Minibinder substitutions against a Burkholderia chorismate pyruvate-lyase

A serine in a helix near the C-terminus sits at the centre of this site, offering both its side chain and its backbone for hydrogen bonds. It belongs to the target, a probable chorismate pyruvate-lyase from Burkholderia. All structures and binding changes here are computational predictions, not observations.

Target sequence: MHWVDSIDIDVLPVEACWLQAGGSLTRRLQALGEYSLSVVSEHRAFPHADEMAGLEGFGAQDCWIREVVMSLDGVPCVCARTLVPTSGIDSDWQDVRKLGNVPLGHLLYHPSITRTCFEYSVVEGRSPLADLSLRFGRISGRRLARRSRFFKSEIPIQVSECFLPDFWSFAAPQVLEAECAG

Starting binder: NLIVDVAEQFLADLRAAAAENKDDPRELAKEEYRKYMKEFRKKVRNSGDPGDLSRLAAILTQIIIDLLFRA

Co-folded model of the target and the binder:
Amino acid sequence: MHWVDSIDIDVLPVEACWLQAGGSLTRRLQALGEYSLSVVSEHRAFPHADEMAGLEGFGAQDCWIREVVMSLDGVPCVCARTLVPTSGIDSDWQDVRKLGNVPLGHLLYHPSITRTCFEYSVVEGRSPLADLSLRFGRISGRRLARRSRFFKSEIPIQVSECFLPDFWSFAAPQVLEAECAG
Amino acid sequence: NLIVDVAEQFLADLRAAAAENKDDPRELAKEEYRKYMKEFRKKVRNSGDPGDLSRLAAILTQIIIDLLFRA
Repeated sequence: MHWVDSIDIDVLPVEACWLQAGGSLTRRLQALGEYSLSVVSEHRAFPHADEMAGLEGFGAQDCWIREVVMSLDGVPCVCARTLVPTSGIDSDWQDVRKLGNVPLGHLLYHPSITRTCFEYSVVEGRSPLADLSLRFGRISGRRLARRSRFFKSEIPIQVSECFLPDFWSFAAPQVLEAECAG
Repeated sequence: NLIVDVAEQFLADLRAAAAENKDDPRELAKEEYRKYMKEFRKKVRNSGDPGDLSRLAAILTQIIIDLLFRA
């Protein structure tokens, strides 16, 4: 996958709004329908090459990997892949292993935790996030992704999120909101 | 045409609700949108054209824009 610092891809205003919005994705999703989260997998693995670059100096080690799908009204809308370097899962981020079906945002939105700017991608080719995104929802349709890193101290947690094709039918009327107006 | 029929019914229901002097027309419109899209998803789940959902979403959103922002 190819990650960029700005949305150079041709996206609709509502798409840009959702890709660029900070804060709790879970709370934003809950405004659109009946939210649910399913854990697809949790395992240790070495990060893929495109994931390593995002982890900076911590990418040359195994990671704890958590994959989830978030649905609205039973329809898959967002999938997410979280990477925690082994050094982090054994220290600052150890509670990630204990989340179960609790959204990751429960651990992340505290005043002492900082977040990098988003990077964006159109999902393409073979990558772990692309493979995850194809397991849910319609095969056809563009898959738009964003990622960022959170820091409690120096060890990052990288969160990558892919908006699935069916999500946009839930989000379409949000062009009426000032924050999503084009 | 199923999309046209759904859009016409949506417009009629939204006009009827607006005539009842609802206090929050934007929230009413979003609630009706969610209702209609939920029913349409059921109808096309395994047999519909995937593009029909996107087309209906755009049409209903445009209806809302036209009703709420037309002078």

That serine is target S169. From the binder's second helix, Y33 hydrogen-bonds to its backbone and R41 to its side chain, while R26 bonds to the backbone of target L176. From the third helix, I64 and F69 rest against the same leucine. Residues below are the binder's unless marked as the target's. Each variant is made from, and compared with, the current lead, initially the starting binder.

1. R34->T, R41->V, L53->T and T61->V together are predicted to be severely damaging. Valine cannot reproduce the hydrogen bond from R41 to target S169, and threonine offers that serine less surface than L53 does. These losses may matter, but the variant cannot be placed reliably, so its contacts are unknown.

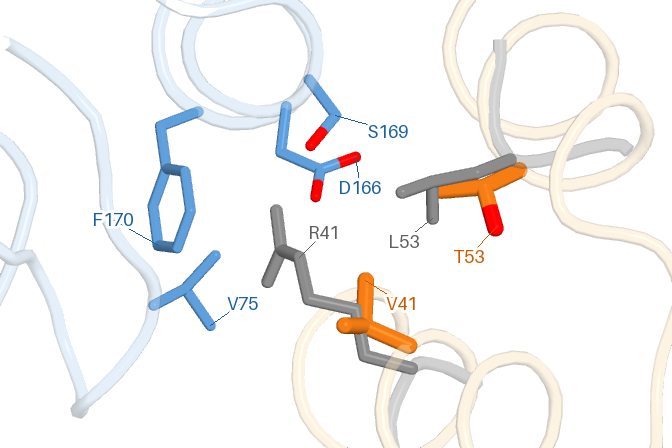
R41->V and L53->T overlaid on the earlier pose near target V75, D166, S169 and F170, with old side chains gray, new ones orange and target residues blue. Throughout, dashed lines are the polar contacts of just the one model drawn; the discussion ignores those that don't recur across predictions.

2. With Y33->I, R41->L, L53->W and T61->S, predicted affinity decreases. The binder adopts another pose, with I33 against target L176, S61 against target V175, and L41 and W53 against target S169. The hydrogen bonds from Y33 and R41 are gone, and the new packing apparently does not compensate.

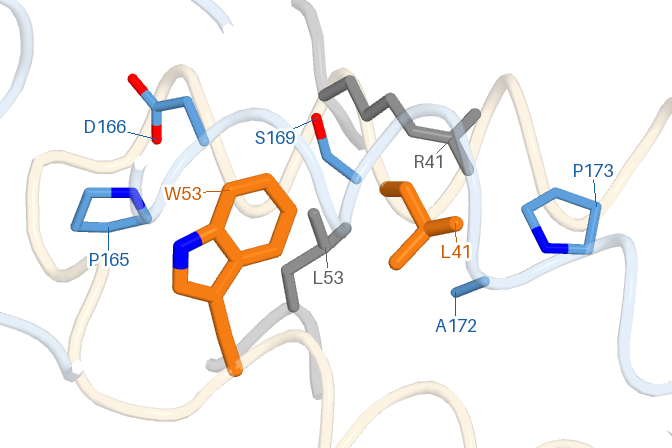
R41->L and L53->W in the new pose, old binder overlaid, with target D166, S169 and P173.

3. R45->L and N46->G are predicted to be tolerated, leaving the current lead in place. Both lie in the loop between the second and third helices, and neither position has a lasting target contact before or after.

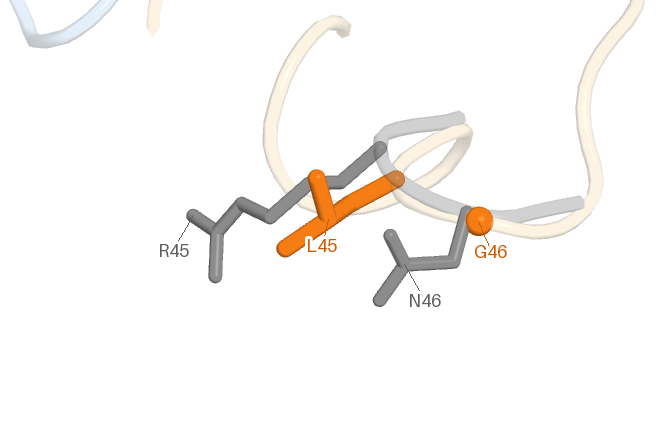
R45->L and N46->G, with no target residue close enough to draw.

4. R34->Y and R41->N make the design much less likely to bind, by the model. R34 only grazes target L32 and G33, whereas R41 bonds to target S169 and lies against target F170. Asparagine may be too short to do both, but no dependable pose emerges to show this.

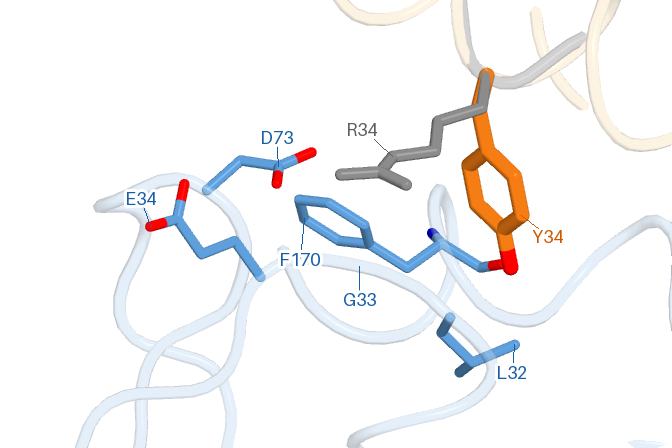
R34->Y overlaid on the earlier pose near target L32, G33, D73 and F170.

5. After I65->L and F69->M, predicted affinity is about the same, and neither is kept. M69 loses the phenylalanine's contact with target L176, but L68 picks that residue up and L65 settles against target V175 and L176. Neighbours on the third helix seem able to share this hydrophobic job.

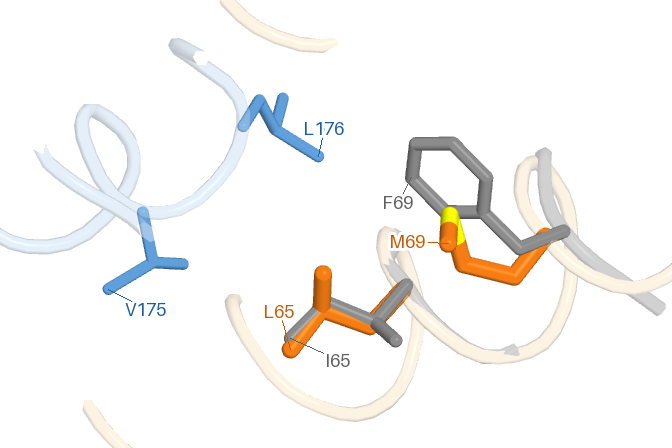
I65->L and F69->M beside target V175 and L176.

6. With K38->R and F69->W, the modelled interface deteriorates. R38 turns a glancing contact with target D73 into a salt bridge. However, W69 loses touch with target L176, R26 loses its hydrogen bond there, and L53 comes off target S169. The new charge pair appears not to cover these losses.

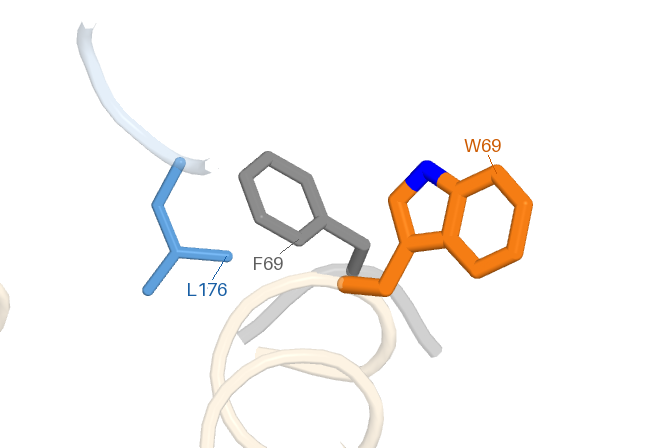
F69->W with target L176.

7. The variant carrying R41->Y, P50->Q, L53->S and I64->M is predicted to bind more weakly. The original residues meet target S169, F170, R138 and L176. The binder now sits elsewhere, with Y41 bonding to the backbone of target A53 and S53 to target D5, perhaps because so much of its original footing changes at once.

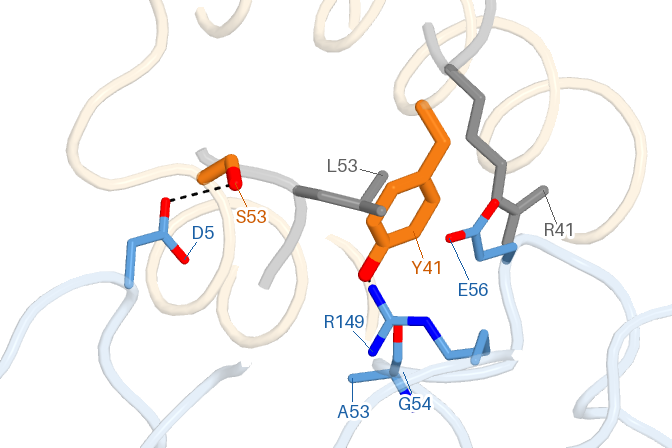
R41->Y and L53->S in the new pose, old binder overlaid, with target D5, A53 and E56.

8. K22->P and E39->A leave predicted affinity essentially unchanged and are not retained. Position 22 is in a loop and 39 in the second helix, and neither engages the target with either side chain.

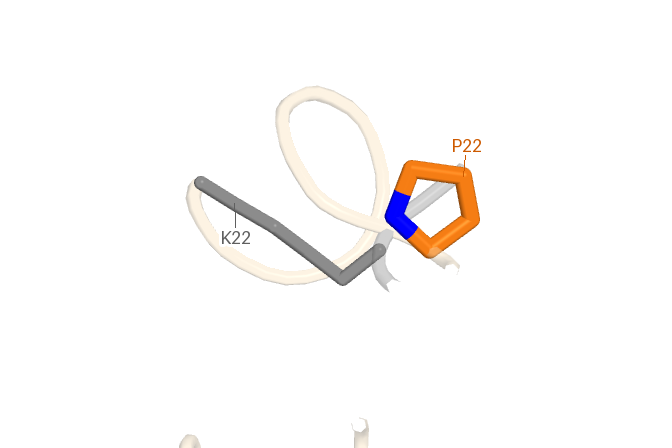
K22->P, with no target residue within drawing distance.

9. Y33->F with L53->E is predicted to be damaging. F33 still lies against target P173 but lacks the hydroxyl that bonds to the backbone of target S169. E53 gains its own hydrogen bond to that serine, yet brings a negative charge near target D166. The lost bond, the repulsion or both could be responsible.

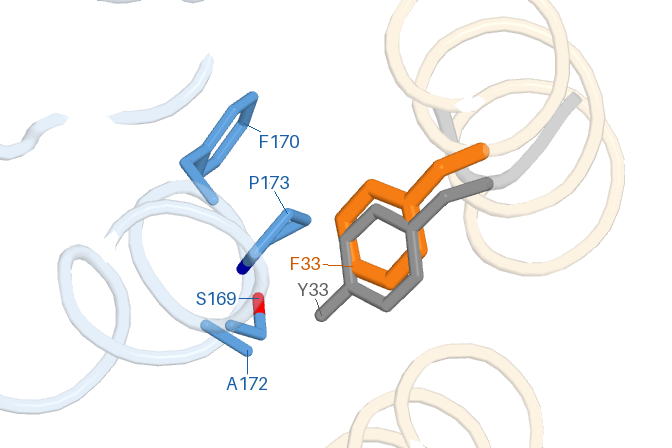
Y33->F among target S169, F170, A172 and P173.

10. With D5->E, K30->V, R45->L and T61->V, the modelled interface improves, and this variant becomes the current lead. Where T61 only brushes the target, the similarly sized but nonpolar V61 packs against target A172. V30 gives up the lysine's salt bridge to target E177, but E27 no longer sits near that like charge, and R26 adds packing on target L176. Positions 5 and 45 stay out of contact. A better hydrophobic match is a plausible reason, although no substitution is isolated, and T61->V does not rescue variant 1.

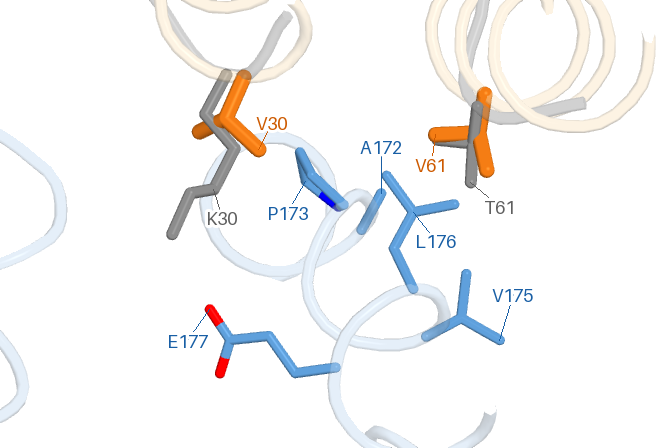
T61->V and K30->V with target A172, P173, L176 and E177.

11. Adding K43->R and L53->V increases predicted affinity, and both join the current lead. L53 presses on target D166 and S169, whereas the smaller valine only skims the serine. Elsewhere, K38 comes to rest on target D73. Less bulk beside target D166 may help, though position 43, which makes no steady contact, could contribute indirectly.

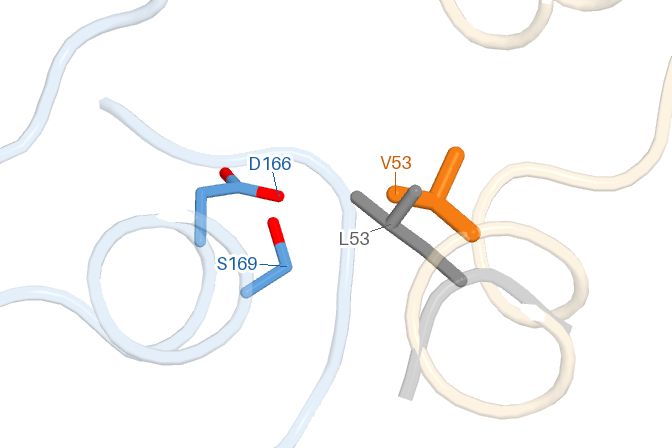
L53->V beside target D166 and S169.

12. P50->E and D66->E give a design predicted to bind far more weakly. P50, at the start of the third helix, packs against target R138, while E50 merely grazes target S140. Position 66 stays clear of the target. The pose shifts, and R41 trades its contacts with target S169 and F170 for a salt bridge to target D166. K38 also leaves target D73, and fresh packing by M37 and L45 seems a poor replacement.

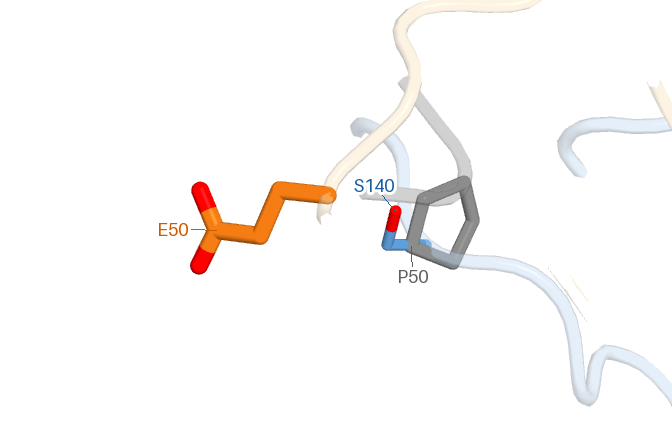
P50->E in the new pose, old binder overlaid, with target S140.

13. With R34->Q and L45->Y, the design is less likely to bind, by the model. Position 34 touches target A31 and L32 lightly either way, and 45 remains out of contact. P50 loses its packing on target R138, but the contacts offer no clear explanation.

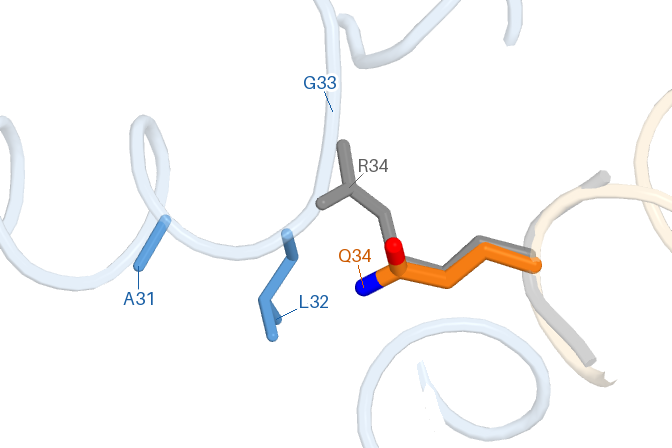
R34->Q near target A31, L32 and G33.

14. The charge reversals E32->K and K35->E are predicted to be tolerated but are not carried forward. Neither second-helix position engages the target. P50 again comes off target R138, so that loss alone is unlikely to explain variant 13.

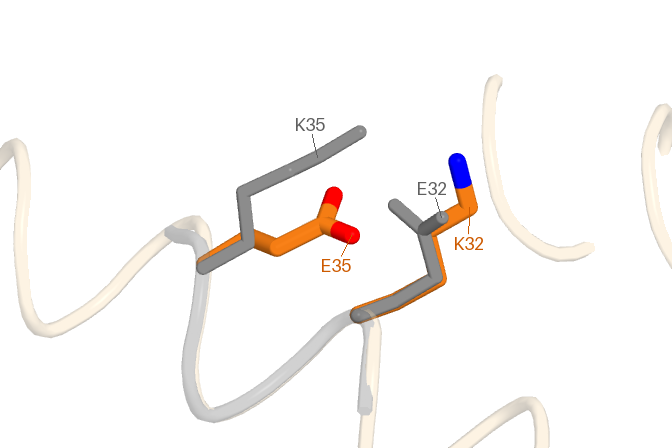
E32->K and K35->E, with no target residue near enough to show.

15. S54->P and L67->V make little difference to predicted affinity, and the current lead stands. S54 lightly touches target I139, while P54 packs against target R138 with no evident net benefit. Position 67, further along the third helix, makes no steady contact.

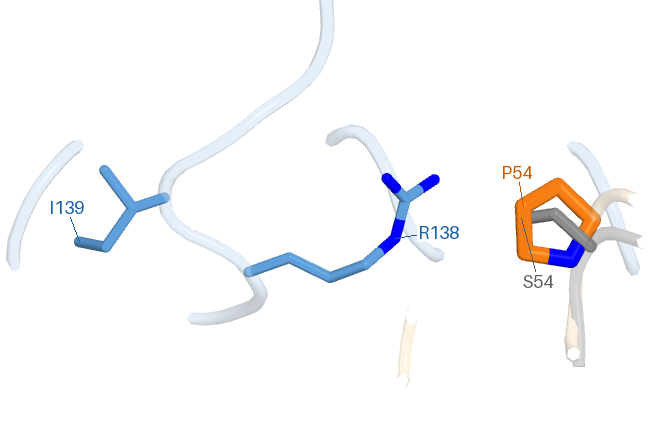
S54->P with target R138 and I139.

16. N46->G with S54->P is predicted to be advantageous, and this variant becomes the current lead. The proline ring now packs against target I139, a nonpolar partner that S54 hardly reaches. G46 has no steady contact, but glycine may let the loop adjust to seat the proline. Neither substitution brings a gain in its earlier pairing (variants 3 and 15), which suggests cooperation without proving it.

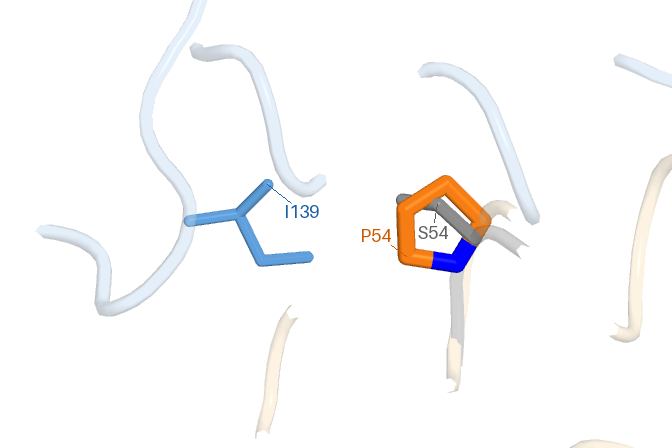
S54->P beside target I139.

Variant 16 is the best design overall and is predicted to bind much more tightly than the start, with a confidently modelled interface. It carries D5->E, K30->V, K43->R, R45->L, N46->G, L53->V, S54->P and T61->V.

Final binder: NLIVEVAEQFLADLRAAAAENKDDPRELAVEEYRKYMKEFRKRVLGSGDPGDVPRLAAILVQIIIDLLFRA

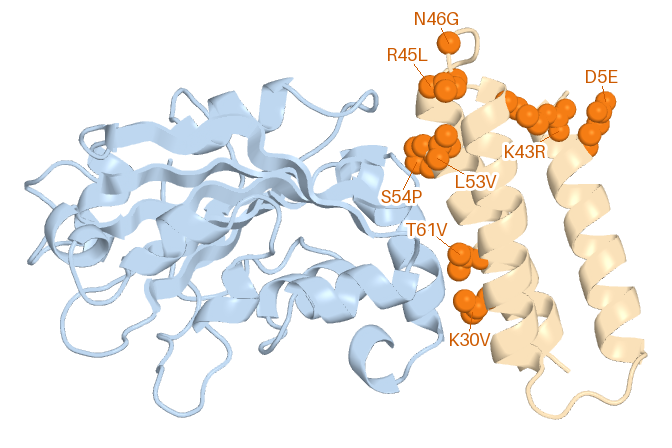
The whole final complex, target pale blue and binder pale orange, with side chains that differ from the start as orange spheres.

The predictions favor a binder that hydrogen-bonds to target S169 and surrounds it with nonpolar packing. Y33 and R41 supply those bonds while lying against target P173 and F170. Every variant replacing either fares worse in the model, though always alongside other substitutions. Arginines at 26 and 34 add bonds to the backbone of target L176 and A31, and K38 rests on target D73.

Around this centre, the model prefers compact hydrophobic side chains: V30 on target P173, A57 on target S169, V61 on target A172, P50 on target R138, and V53 and P54 on target I139, with glycine in the preceding loop. Larger hydrophobic residues, here I64 and F69, cover target L176. The predictions argue against removing the hydrogen-bond donors at 33 and 41, placing glutamate at 50 or 53, or gaining a salt bridge at the expense of contacts with target S169 and L176.